Q: The target is a Rieske (2Fe-2S) domain protein from Actinomycetes: MTDQQPIDVLAIDVLAAADLGDGDAHTVPAKLTGWSDAITVFRDGDTYYALDDTCPHEKASLGEGWLENGEIECPLHQSRFSLKTGAVTCLPATRNARTHKVEAIAGRLWLTPGQSPTDAG

The starting binder is a nanobody: EVQLVESGGGLVQAGESLRLSCAASGSTSGIAKMGWYRQPPGKQREGVAAIFSSGNIYYAESVKGRFAISKANAKNTVYLQMNSLRPEDTAVYYCKVNWKGRTYWGQGTQVTVSS

Predicted structure:
Amino acid sequence: MTDQQPIDVLAIDVLAAADLGDGDAHTVPAKLTGWSDAITVFRDGDTYYALDDTCPHEKASLGEGWLENGEIECPLHQSRFSLKTGAVTCLPATRNARTHKVEAIAGRLWLTPGQSPTDAG
Amino acid sequence: EVQLVESGGGLVQAGESLRLSCAASGSTSGIAKMGWYRQPPGKQREGVAAIFSSGNIYYAESVKGRFAISKANAKNTVYLQMNSLRPEDTAVYYCKVNWKGRTYWGQGTQVTVSS
């Protein structure tokens, strides 16, 4: 069953931090992480965030969306989601995007699927 | 800061073509994505096409096969070739750029397609 929640999930080295520019996104395939969806890592200023890549409203890639003011806008129907919390902030979507932990360690970005970004410390 | 200058709009008949261009100037290092939105009369602005710095391209379903986005990297200019235009393509077309976590918009150019 599943719940593949965090007990056995390891952090995955996904890219060099220098390779992700401010405002850019990098989508990590589900095959690499074992997660149920691809996960996109976003950079906003000096902070990194990660969300499931599939927009909760429609099958569109959030990694192909438009980043502004801490939110990502789905490219298909312009729903918006908080990068920090995944919370939907603009219709038509009504379901939140799922967040994951990402950390910059020694110049590399490490992704931990399914783990809360603030509680994993 | 990024400044955007759009051009190429106009009045055409259904089935004709137009080419829009948008030149980005100012602090253009680090542009992640360039693209186009449009606002039809009385409707909300909607995405049309975009091209990422990686070269990946997105099109709205309503324009696939008719519109083509491209860019001239040396000039930080994005183009939208619009073929087989239809009256429902009538809109103000806006250039949009993501630069360093911020979005910048052009002033818009009117495209009117008469039947």

How does it sit, numbering each chain sequentially rather than by an antibody scheme?

A: The structures and binding effects here are computed, not measured, and may be mistaken. The binder's K33, Y37, A50, K96 and N98 surround the target's W66, while Y37 and K96 also bond to its E73. In CDR2, F52 rests on target E64 and Y58 on target P75. In CDR3, T103 lies against target E68.

Q: Should binder mutations K33->F, G101->F and T103->N together be considered a gain-of-binding candidate?

A: No, they are predicted to lose binding, with no reliable placement. Phenylalanine cannot reproduce the hydrogen bonds from CDR1's K33 to the target's E64 and G65 backbone, and it adds bulk at CDR3 position 101. No single mutation can be blamed.

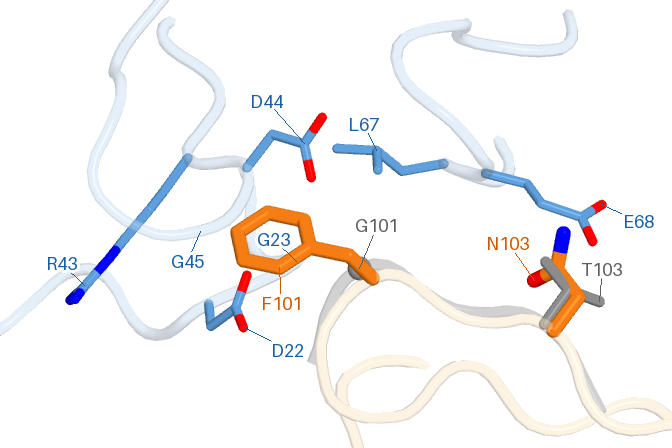
G101->F and T103->N on the earlier pose near target D22, L67 and E68, with old side chains gray, new ones orange and target residues blue. These views use one predicted model apiece and draw its polar contacts as dashes; a bond that most other predictions lack is treated as absent in the text.

Q: Do N98->D, R102->I and T103->Y, all in CDR3, compromise binding relative to the working design?

A: Yes, binding is predicted to suffer, and the pose is uncertain. N98 touches target W66 and bonds to L67's backbone. Adding a negative charge and removing a positive one may suit this acidic surface poorly, though the effects are inseparable.

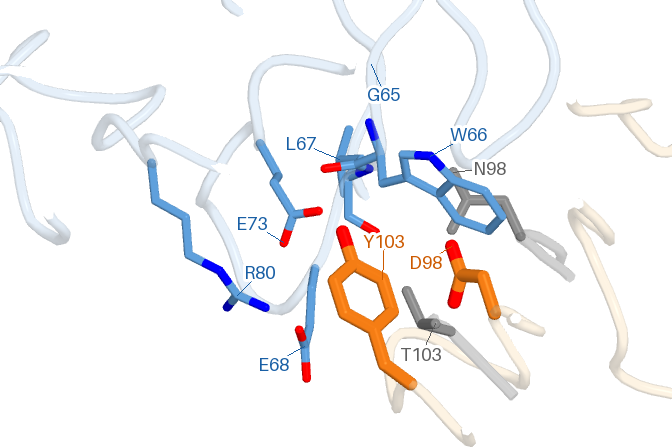
T103->Y and N98->D near target W66, L67 and E68.

Q: If we introduce Y58->F, should we expect the binder to improve?

A: No, expect no meaningful change. The ring keeps target P75 and adds contact with E64, suggesting the hydroxyl matters little in this pose. Y58 stays.

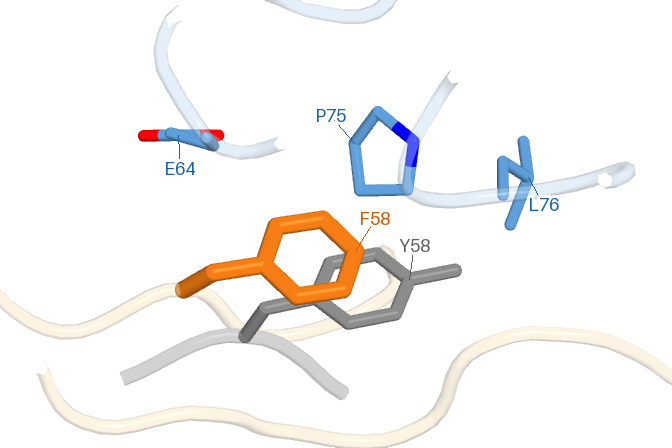
Y58->F beside target E64, P75 and L76.

Q: Would F52->A count as a gain-of-binding mutation?

A: Yes, it gains predicted binding and enters the working design. Alanine still touches target E64, and the pose shifts so that the binder's S54 and N56 hydrogen-bond to that glutamate. Removing the ring plausibly lets these polar groups approach, although Y37 loses contact with target W66 and Q78, and K96 loses its salt bridge to E73.

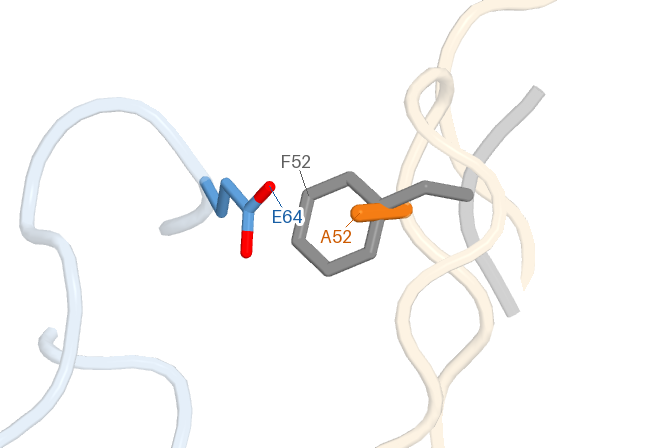
F52->A beside target E64, with the old binder laid onto the new pose.

Q: Do K33->Y, A52->H and V97->Y compromise binding?

A: Yes, severely in the prediction, which finds no dependable pose. K33 and A52 meet target E64, and CDR3's V97 only grazes W66. The added rings may overcrowd the site or disturb the nanobody's loops.

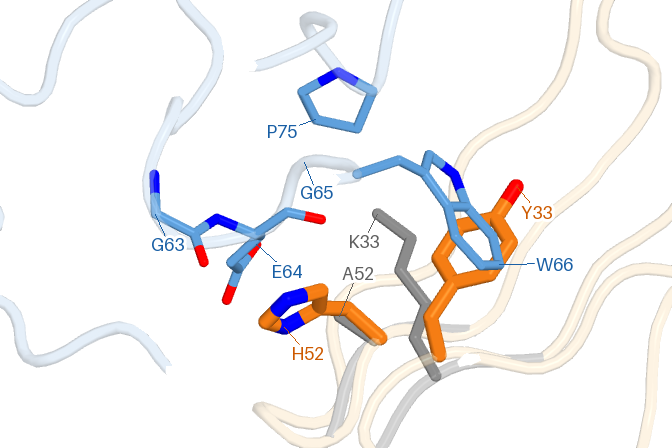
K33->Y and A52->H on the earlier pose near target E64, G65 and W66.

Q: With Y58->T, should we expect improvement?

A: No, expect a decline. Y58 now bonds to target E64 and covers P75 and L76, whereas the short threonine only brushes E64. S54 also loses its bond to E64, and new contacts elsewhere apparently fail to compensate.

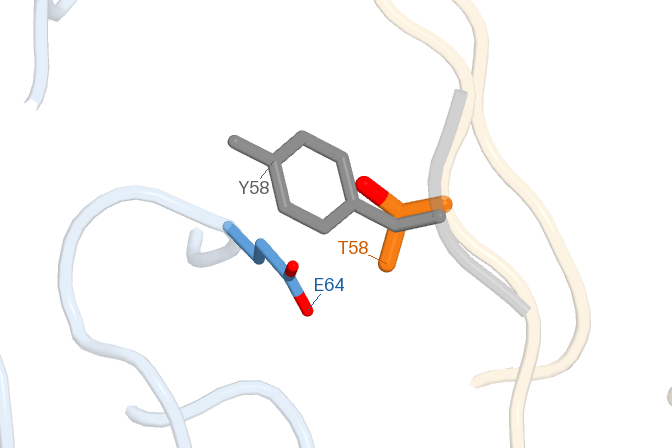
Y58->T beside target E64, with the old binder laid onto the new pose.

Q: Is Y58->F a gain-of-binding mutation now that position 52 is alanine?

A: No, predicted binding is neutral, so tyrosine remains. Phenylalanine keeps contact with target E64, P75 and L76. The pose shifts, trading the bonds from Y58, S54 and N56 to E64 for framework contacts with W66, L76 and Q78. Compared with threonine, this suggests the ring matters more than the hydroxyl.

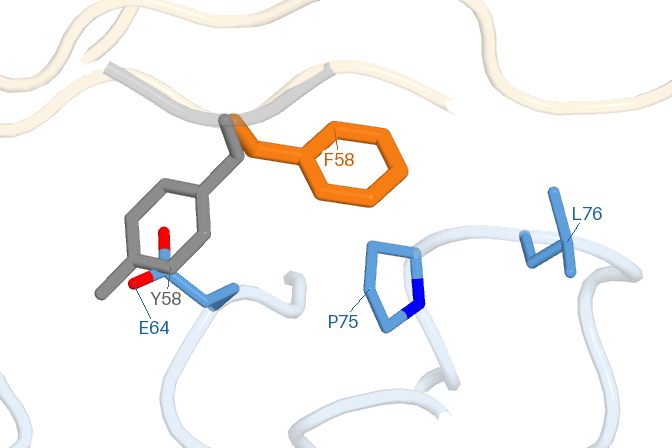
Y58->F near target E64, P75 and L76, with the old binder laid onto the new pose.

Q: Do K33->A, A52->F and K100->R compromise the working design?

A: Yes, the predicted loss is large and the placement unreliable. Alanine cannot make K33's bond to the target's E64 backbone, and position 52 regains its less favored ring. K100 only skims target D22. Their separate shares are unknown.

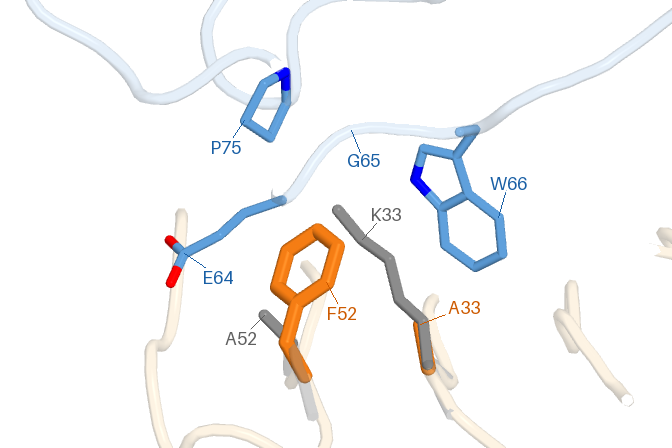
K33->A and A52->F on the earlier pose near target E64, G65 and W66.

Q: If we introduce T103->N alone, should the binder improve?

A: Yes, a large improvement is expected, and it is carried forward. Threonine leans on target E68, while asparagine reaches W66 and hydrogen-bonds to L67's backbone. Its amide seems well suited to the exposed edge of that strand. The first candidate also contained this mutation, showing how a combination can hide a useful change.

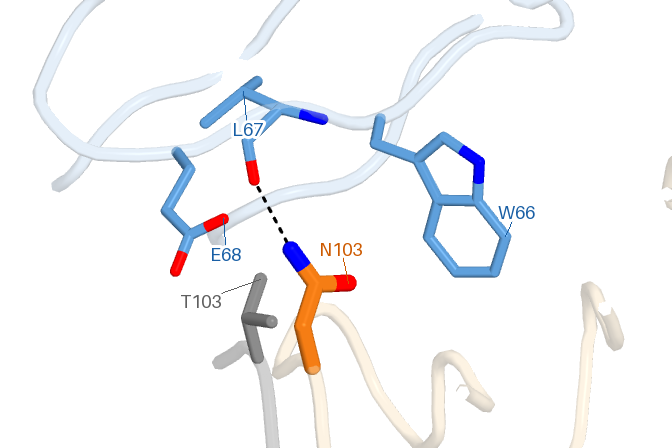
T103->N beside target W66, L67 and E68.

Q: Should K33->P, N98->G and G101->S be considered a gain-of-binding candidate?

A: Yes, they are predicted to gain binding, and all join the working design. Proline keeps target W66 but gives up K33's bond to G65, and glycine largely withdraws from W66. S101 bonds to target D22 and touches D44, where glycine made little contact. K96 switches its salt bridge from E68 to E73, Y37 regains W66 and Q78, and N103 loses its L67 bond. The credit belongs to the set.

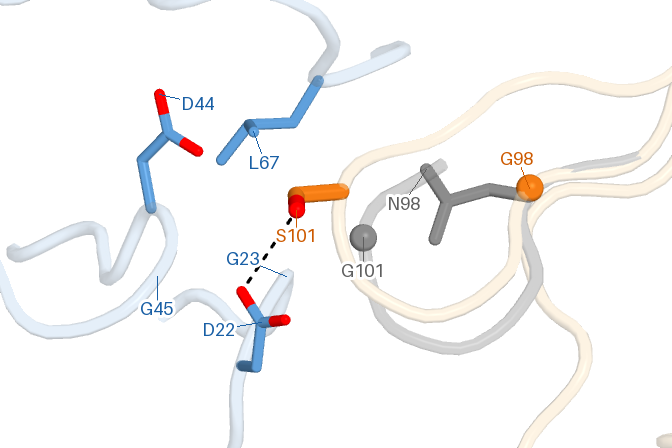
G101->S and N98->G near target D22, D44 and L67, with the old binder laid onto the new pose.

Q: Does A52->T compromise binding?

A: Yes, predicted binding falls. Threonine keeps the contact with target E64 and adds a hydrogen bond, so the contacts don't explain the decline. Together with the phenylalanine result, it suggests a preference for a very small side chain.

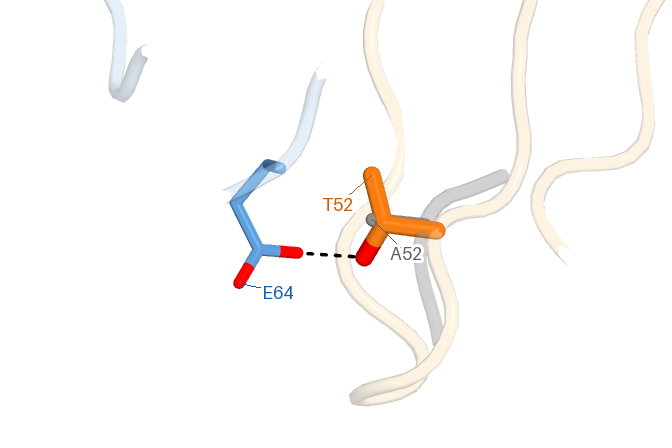
A52->T beside target E64.

Q: With Y58->L, K100->N and N103->F, should we expect a better binder?

A: No, expect a steep decline, with no trustworthy pose. Leucine cannot make Y58's bonds to target E64 and the S61 backbone, phenylalanine lacks the amide that N103 offers E68, and K100's charge beside D22 disappears. Any of these could contribute.

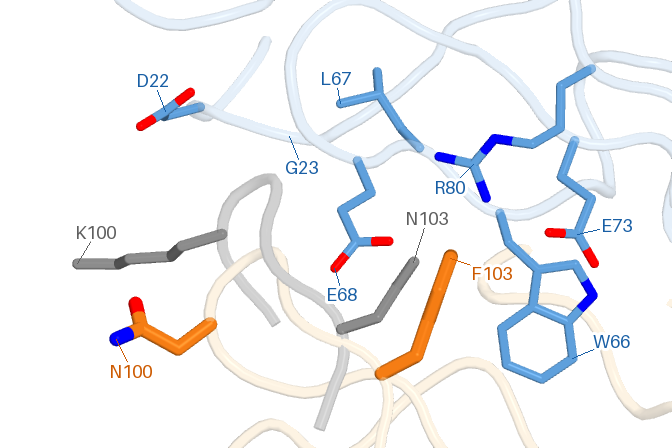
N103->F and K100->N near target D22, W66 and E68.

Q: Do P33->T, Y59->F and S101->N make a gain-of-binding candidate?

A: No, they lose predicted binding. T33 keeps target W66 and adds bonds to the E64 and G65 backbone. N101 moves serine's hydrogen bond from D22 to D44, and CDR2 position 59 stays marginal to L76. These contacts give no clear reason for the loss.

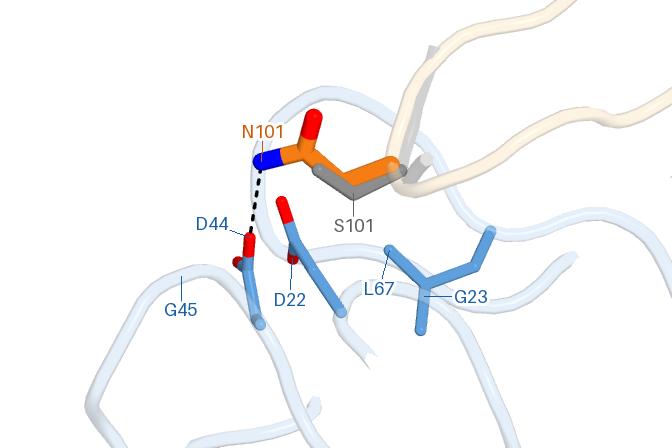
S101->N near target D22 and D44.

Q: Do Y58->M, S101->K and N103->H compromise binding?

A: Yes, the prediction is much worse. K101 forms salt bridges with target D22 and D44, and H103 retains W66 and E68 while bonding to L67. However, M58 loses tyrosine's bonds to S61 and E64, and Y37 loses its bond to E73. Those losses may outweigh the added charge pairing.

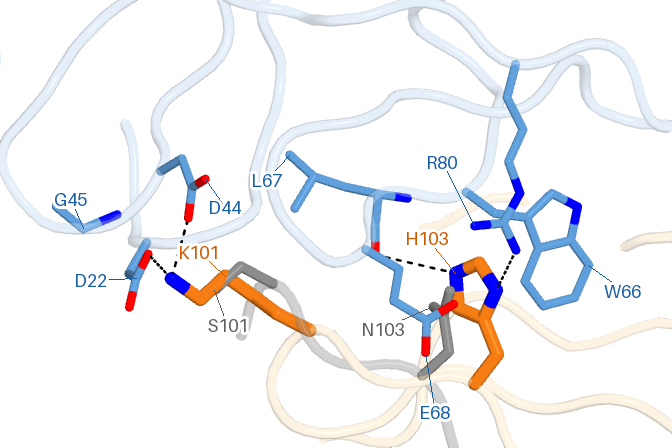
S101->K and N103->H near target D22, D44, W66 and E68.

Q: If we introduce R102->L, should binding improve?

A: No, expect it to weaken. Arginine forms a salt bridge with target E68, while leucine merely skims L67. N103 also trades a bond to E68 for one to L67, and Y58 loses A60 and S61. The positive charge probably helps anchor CDR3.

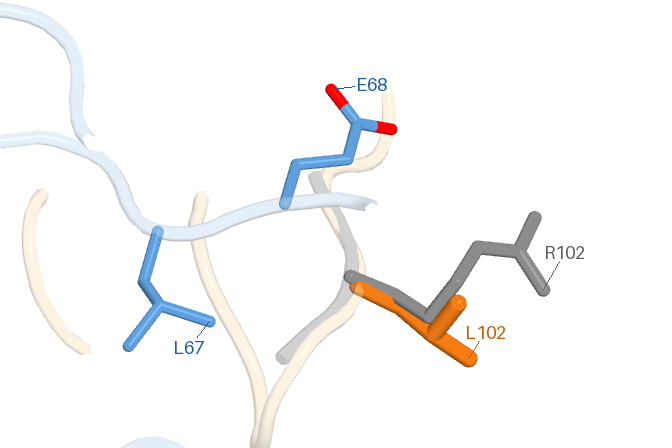
R102->L beside target L67 and E68.

Q: Should Y58->A, Y59->N and S101->A be considered a gain-of-binding candidate?

A: No, a large loss is predicted. The pose shifts, and A58 retains only target L76 from tyrosine's broad footprint. A101 loses the D22 bond but gains a backbone bond to N69, while position 59 remains peripheral. Losing the ring is a plausible cause, though it is not isolated here.

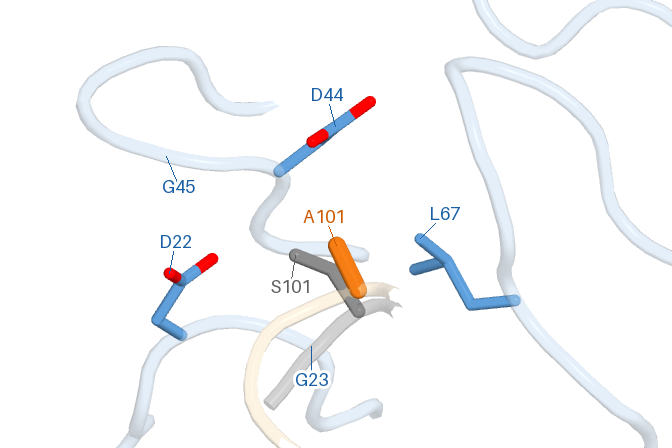
S101->A near target D22, D44 and L67.

Q: Which design comes out best overall?

A: The one carrying K33->P, F52->A, N98->G, G101->S and T103->N, which has a confident modelled interface and far better predicted binding than the start.

Its sequence is: EVQLVESGGGLVQAGESLRLSCAASGSTSGIAPMGWYRQPPGKQREGVAAIASSGNIYYAESVKGRFAISKANAKNTVYLQMNSLRPEDTAVYYCKVGWKSRNYWGQGTQVTVSS

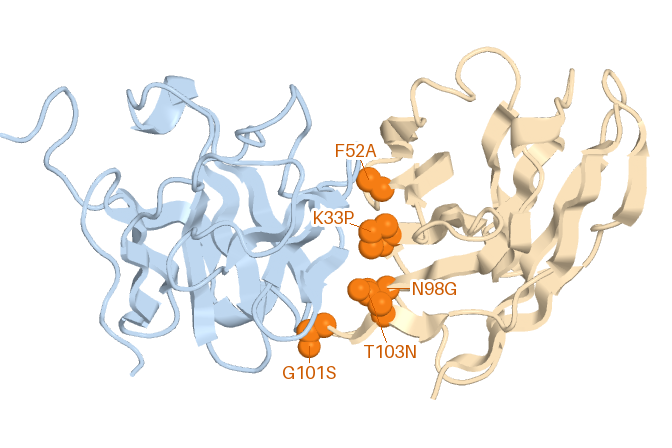
The whole final complex, with the target pale blue, the binder pale orange and side chains that differ from the start as orange spheres.

Q: What does this target want from a binder?

A: The predictions favor enclosing target W66 with the binder's P33, Y37, K96 and N103, then pairing the surrounding acids with hydrogen-bond donors and positive charges. Around target E64, that means a small alanine at binder position 52, polar S54 and N56, and an aromatic ring at 58 that also covers target P75 and L76. In CDR3, they favor K96 opposite target E73, R102 and the N103 amide at E68, and S101 near D22, though S101, P33 and G98 are favored only as a group.

They disfavor enlarging position 52, replacing the ring at 58 and making 102 hydrophobic. Combinations placing an aromatic residue at 33 or 103 also fare poorly, and extra hydrogen bonds or salt bridges do not by themselves ensure better predicted binding.